Side-chain choices for a nanobody against a TfoX N-terminal domain

How does a binder grip a surface that mixes opposite charges with scattered nonpolar groups? This site on a TfoX N-terminal domain-containing protein from Actinomycetota poses that problem across helices and a neighbouring strand. Covering a charge costs it contact with water, so a binder has to weigh what it buries against what it offers in return.

Target sequence: MGYDVDLADRLRAQLSRSGEPFIERAMFGGLGFMLGGHMAVAASGAGGLLLRCAPDDTEARTEASGVERFEMRGRPMNGWLHVSREVVADDEALARWVAVGTSYAAGLPPKTGEA

Starting nanobody (VHH): QVQLVESGGGMVQPGGSLRLSCAASGFKFSSYIMAWVRRAPGKGPEWVSTILRSGLTKYYADSVKGRFTISRDNAKNTLYLQMNSLKPEDTALYYCARLSFTRIPGGYTAPFYWGQGTQVTVSS

Numbering runs sequentially along each chain and follows no antibody scheme. Every swap is made in the binder, on the best design so far, called the baseline. All structures and effects on binding here are computational predictions, not measurements.

1. How would binding shift if the binder took on F112S in CDR3? Prediction: It would likely weaken. F112 rests against target S16, whereas the serine variant cannot be placed reliably on the target. A small hydroxyl side chain probably cannot replace the ring's broad packing surface. The starting design remains the baseline.

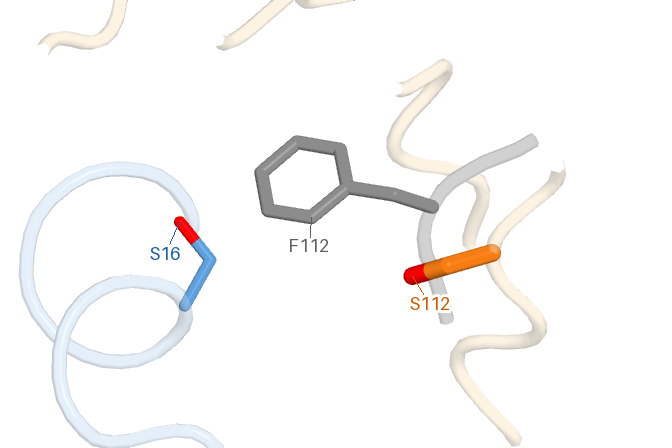
F112S beside target S16, with the old side chain in gray, the new one in orange and the target in blue. Only one of the repeated predictions is pictured each time, with dashes for its possible hydrogen bonds; a bond that most other predictions lack is treated as absent in the text.

2. What does F101R in CDR3 do to recognition of the target? Prediction: Recognition improves. F101 lies against target R12. Arginine sits near that like charge but forms a salt bridge with target E24, and binder L99 gains contact with target S16. A charged side chain may suit these polar surroundings better than a phenyl ring. F101R joins the baseline.

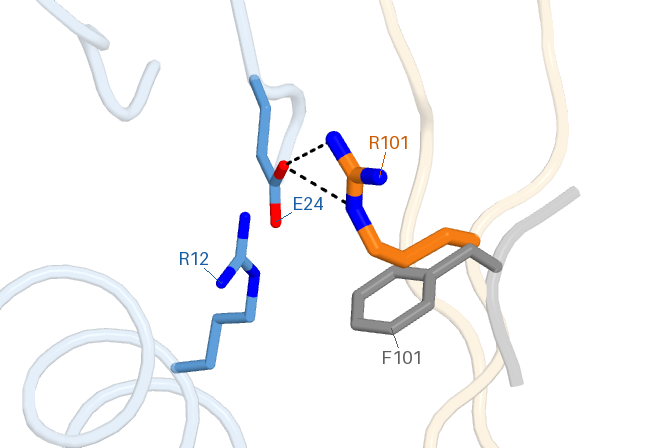
F101R with target R12 and E24.

3. Does R53W in CDR2 raise binding? Prediction: It doesn't; it lowers it sharply. R53 forms a salt bridge with target D9, close to target R12. With tryptophan, no dependable binding arrangement emerges, perhaps because the rigid, bulky ring fits poorly beside these charges. The baseline keeps R53.

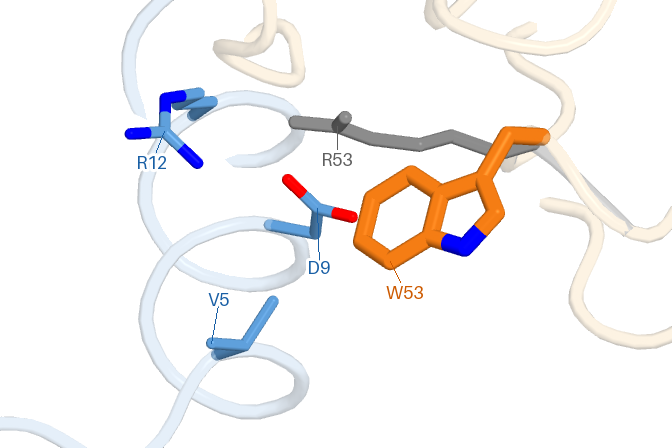
R53W laid onto the earlier design's pose, with target V5, D9 and R12.

4. Does T109I in CDR3 improve binding, or is it a liability? Prediction: It improves binding. Threonine only grazes target P21 and F22, while isoleucine packs against target P21 and I23. Both side chains branch near the backbone, but the larger, fully nonpolar one seems to match this hydrophobic patch better. T109I is carried forward.

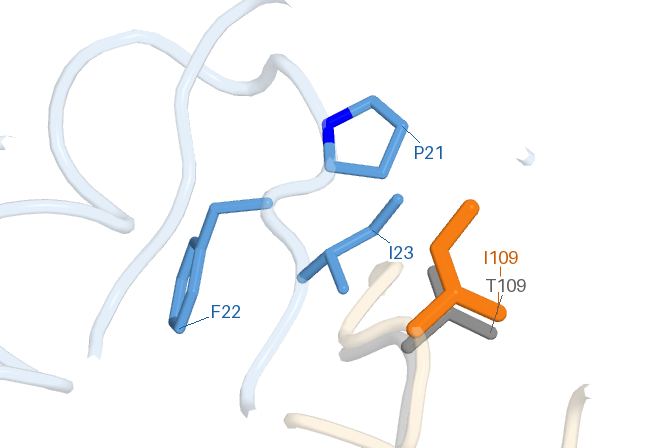
T109I with target P21, F22 and I23.

5. Would K28T in CDR1 make the binder worse or better? Prediction: Neither. Lysine and threonine both lack any lasting contact with the target, which probably explains why the change in length and charge matters so little. K28 stays.

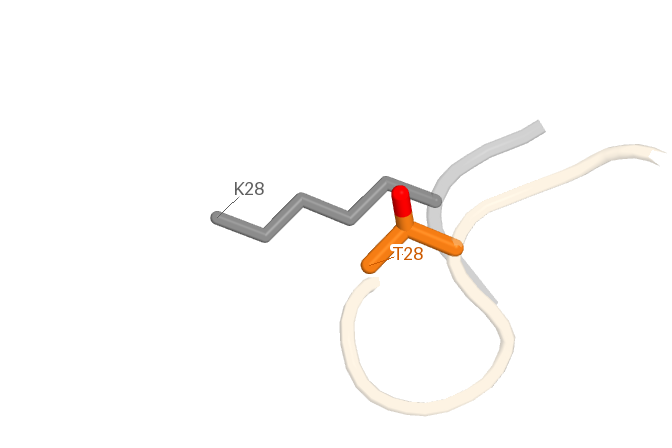
K28T, with no target residue near enough to be drawn.

6. How would binding respond to F112T in CDR3? Prediction: It would likely weaken greatly. The baseline has F112 against target S16, and with threonine the whole placement becomes uncertain. Both small polar replacements fare badly, suggesting that this position needs the ring's size or nonpolar surface. F112 is retained.

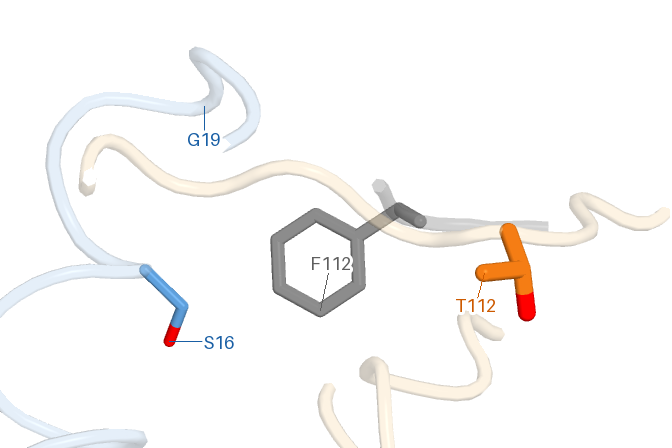
F112T laid onto the earlier design's pose, with target S16 and G19.

7. How does Y59Q in CDR2 affect recognition? Prediction: Recognition suffers badly. Tyrosine packs against target A13 and D91, whereas glutamine merely brushes target R10, A13 and Q14. Binder L52 picks up target R10, but binder I109 loses target I23. The ring may therefore help to seat the binder across both helix and strand. Y59 stays.

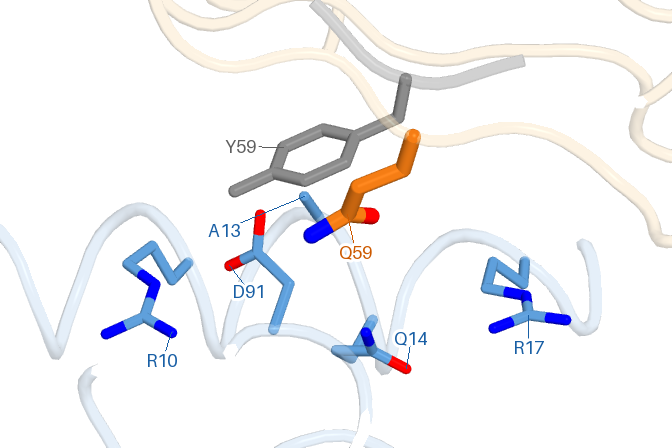
Y59Q with target R10, A13, Q14, R17 and D91.

8. Does I33S in CDR1 raise binding? Prediction: No, it lowers it greatly. I33 lies against target D9 and R12, and the serine variant has no well-defined position on the target. Even charged residues offer carbon atoms for packing, and isoleucine probably covers these in a way that serine cannot. The baseline keeps I33.

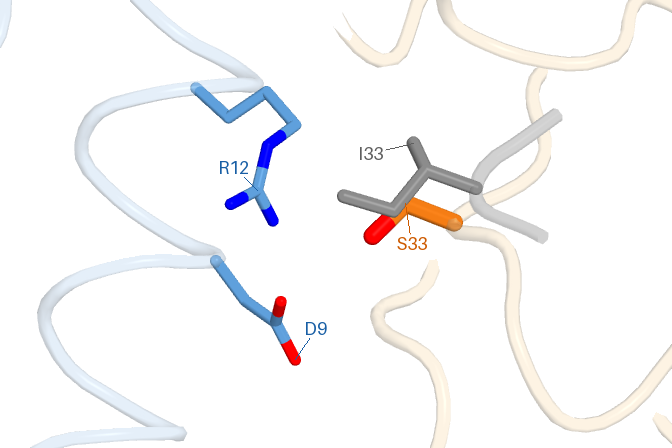
I33S with target D9 and R12.

9. Is A110K in CDR3 an improvement or a liability? Prediction: It is a serious liability. A110 packs against target F22, and their backbones share a hydrogen bond. Lysine leaves the modelled complex uncertain. Its long, charged side chain may be hard to accommodate where the two backbones come so close. A110 stays.

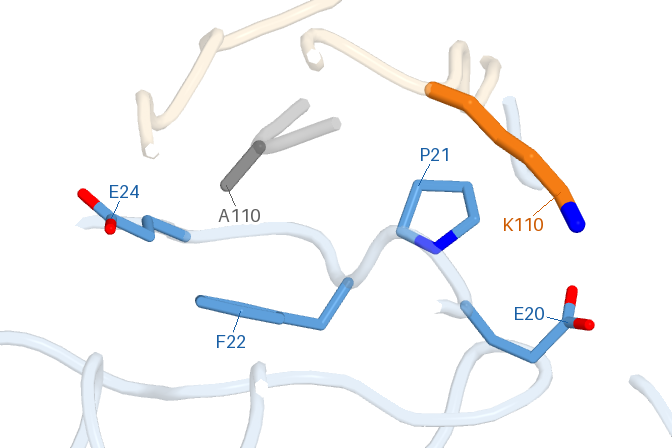
A110K laid onto the earlier design's pose, with target E20, P21, F22 and E24.

10. Would G106I in CDR3 make binding worse or better? Prediction: Much worse. Glycine makes only glancing contact with target E24 and R25, yet the isoleucine variant cannot be positioned reliably. Such light contacts do not explain the loss; the loop may need a bend or tight clearance that glycine allows. G106 is retained.

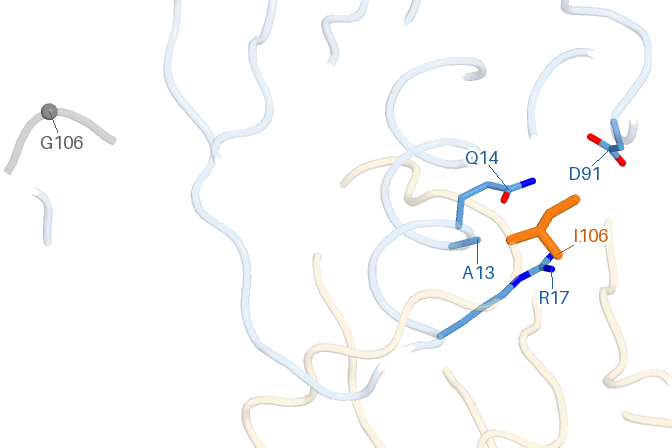
G106I laid onto the earlier design's pose, with target A13, Q14, R17 and D91.

11. How would binding shift with P111R in CDR3? Prediction: It would probably strengthen a great deal. Proline hardly reaches target P21, while arginine settles against it, and binder R101 gains packing against target R12. The benefit may come from the closer contact or from freeing the backbone of proline's ring. P111R joins the baseline.

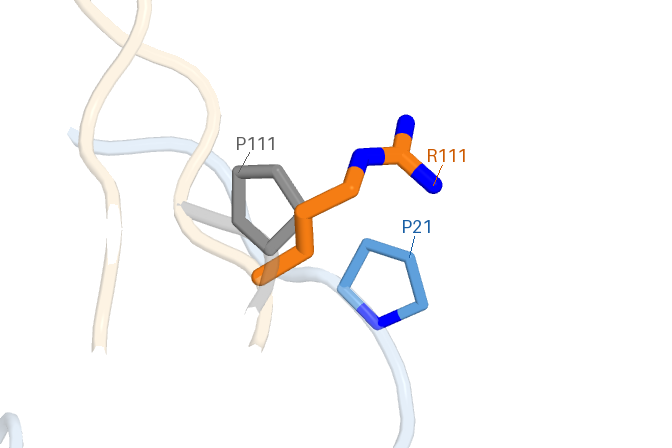
P111R with target P21.

12. What effect does R101D in CDR3 have on recognition? Prediction: Recognition looks essentially the same. Arginine packs against target R12 and E24 and forms a salt bridge with the latter. Aspartate gives up those contacts and trades a like-charge neighbour at target R12 for one at target E24. The contacts do not explain this tolerance, but it suggests that the salt bridge is dispensable. R101 stays.

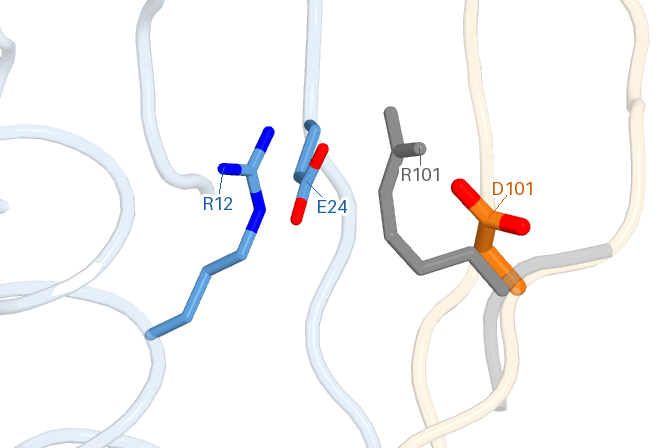
R101D with target R12 and E24.

13. Does A110I in CDR3 raise binding? Prediction: It doesn't; binding is flat. Isoleucine keeps alanine's backbone hydrogen bond and packing with target F22 and also reaches target E24. Binder Y108 gains packing against target E24, while binder R101 loses its packing against target R12. Some bulk evidently fits, so lysine's difficulty is more likely charge or length. The baseline keeps A110.

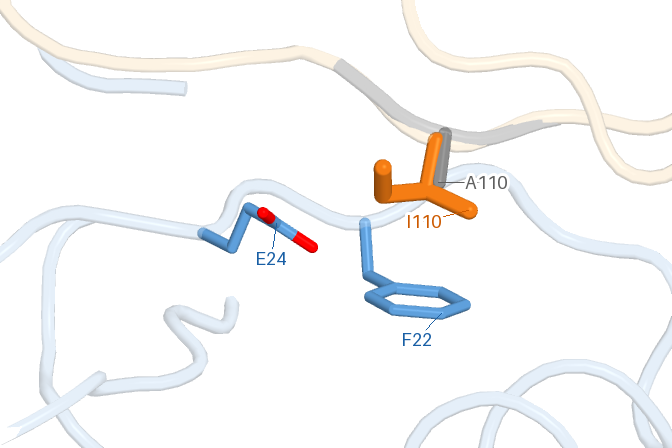
A110I with target F22 and E24.

14. Does I104Y in CDR3 help binding, or is it a liability? Prediction: Neither; it is neutral. Isoleucine and tyrosine each rest against target I23, which seems to accept either a branched or an aromatic partner. I104 stays.

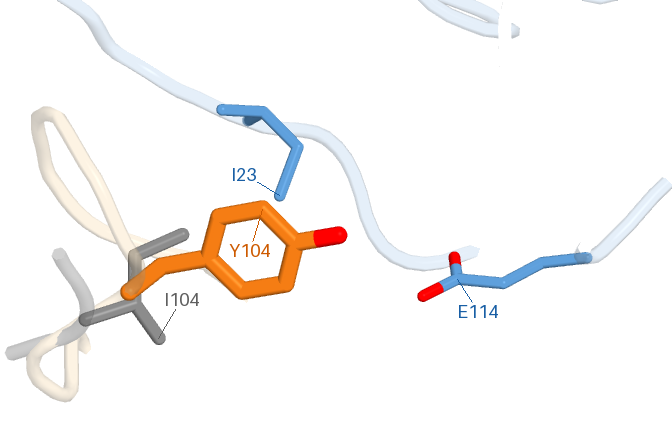
I104Y with target I23 and E114.

15. Would Y108L in CDR3 leave the binder worse or better? Prediction: Neither better nor worse. Both residues make the same backbone hydrogen bond to the backbone of target E24. That bond uses no side-chain atoms, which probably explains why leucine can stand in for the ring. Y108 is retained.

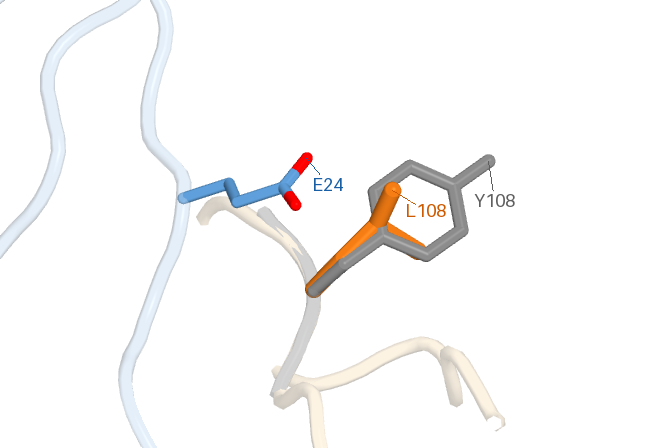
Y108L with target E24.

16. How would binding change with R111N in CDR3? Prediction: It would probably not shift. Asparagine packs against target P21 as arginine does, despite being shorter and uncharged. The large gain in step 11 thus seems to owe more to that contact, or to removing proline, than to positive charge. R111 stays.

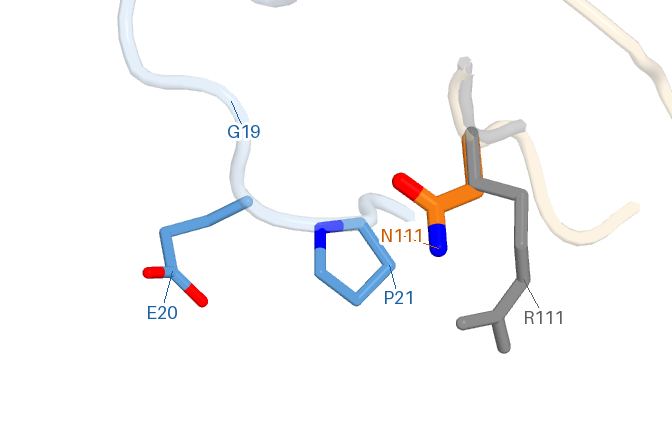
R111N with target G19, E20 and P21.

17. What does R53T in CDR2 do to recognition? Prediction: It looks about the same. Threonine has no persistent target contact, so both the salt bridge to target D9 and the close approach to positive target R12 disappear. Binder P105 gains a backbone hydrogen bond to target R25. These changes may offset one another, and they suggest that tryptophan's trouble in step 3 is its bulk. The baseline keeps R53.

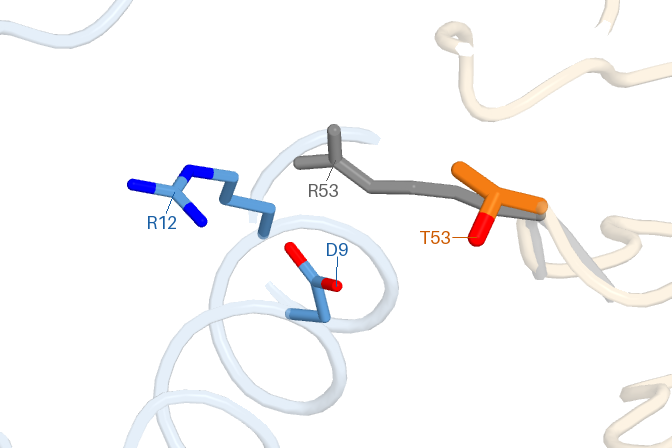
R53T with target D9 and R12.

The best design overall carries F101R+T109I+P111R. It is predicted to bind far better than the starting design, and its interface is modelled with confidence.

Final sequence: QVQLVESGGGMVQPGGSLRLSCAASGFKFSSYIMAWVRRAPGKGPEWVSTILRSGLTKYYADSVKGRFTISRDNAKNTLYLQMNSLKPEDTALYYCARLSRTRIPGGYIARFYWGQGTQVTVSS

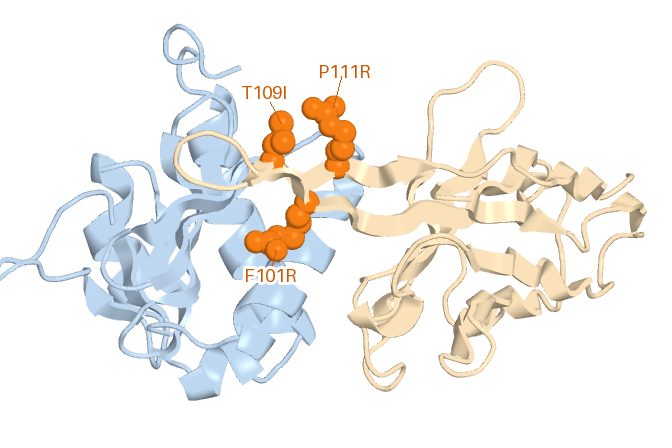
The whole final complex, with the target in pale blue, the binder in pale orange and the side chains that differ from the start as orange spheres.

What does this target want from a binder? On its helical surface, the predictions favor substantial nonpolar or aromatic side chains: binder I33 against target D9 and R12, binder Y59 against target A13 and D91, and binder F112 against target S16. Every smaller polar replacement tried at these positions weakens predicted binding. Binder W47, T50, L52 and L99 also pack here, though no swap tests them.

Along the target's strand, the favored design makes backbone hydrogen bonds from binder positions 108 and 110 and sets a hydrophobic side chain at 109 against target P21 and I23. In the same binder loop, the predictions favor glycine at 106, alanine or isoleucine at 110, and arginine or asparagine over proline at 111. Binder positions 104 and 108 accept either the aliphatic or the aromatic residue tried.

Individual salt bridges appear to matter less. Binder position 101 favors arginine over phenylalanine but also accepts aspartate, and position 53 accepts threonine. Besides preserving the packing on the helices, the predictions favor avoiding tryptophan at 53, isoleucine at 106 and lysine at 110.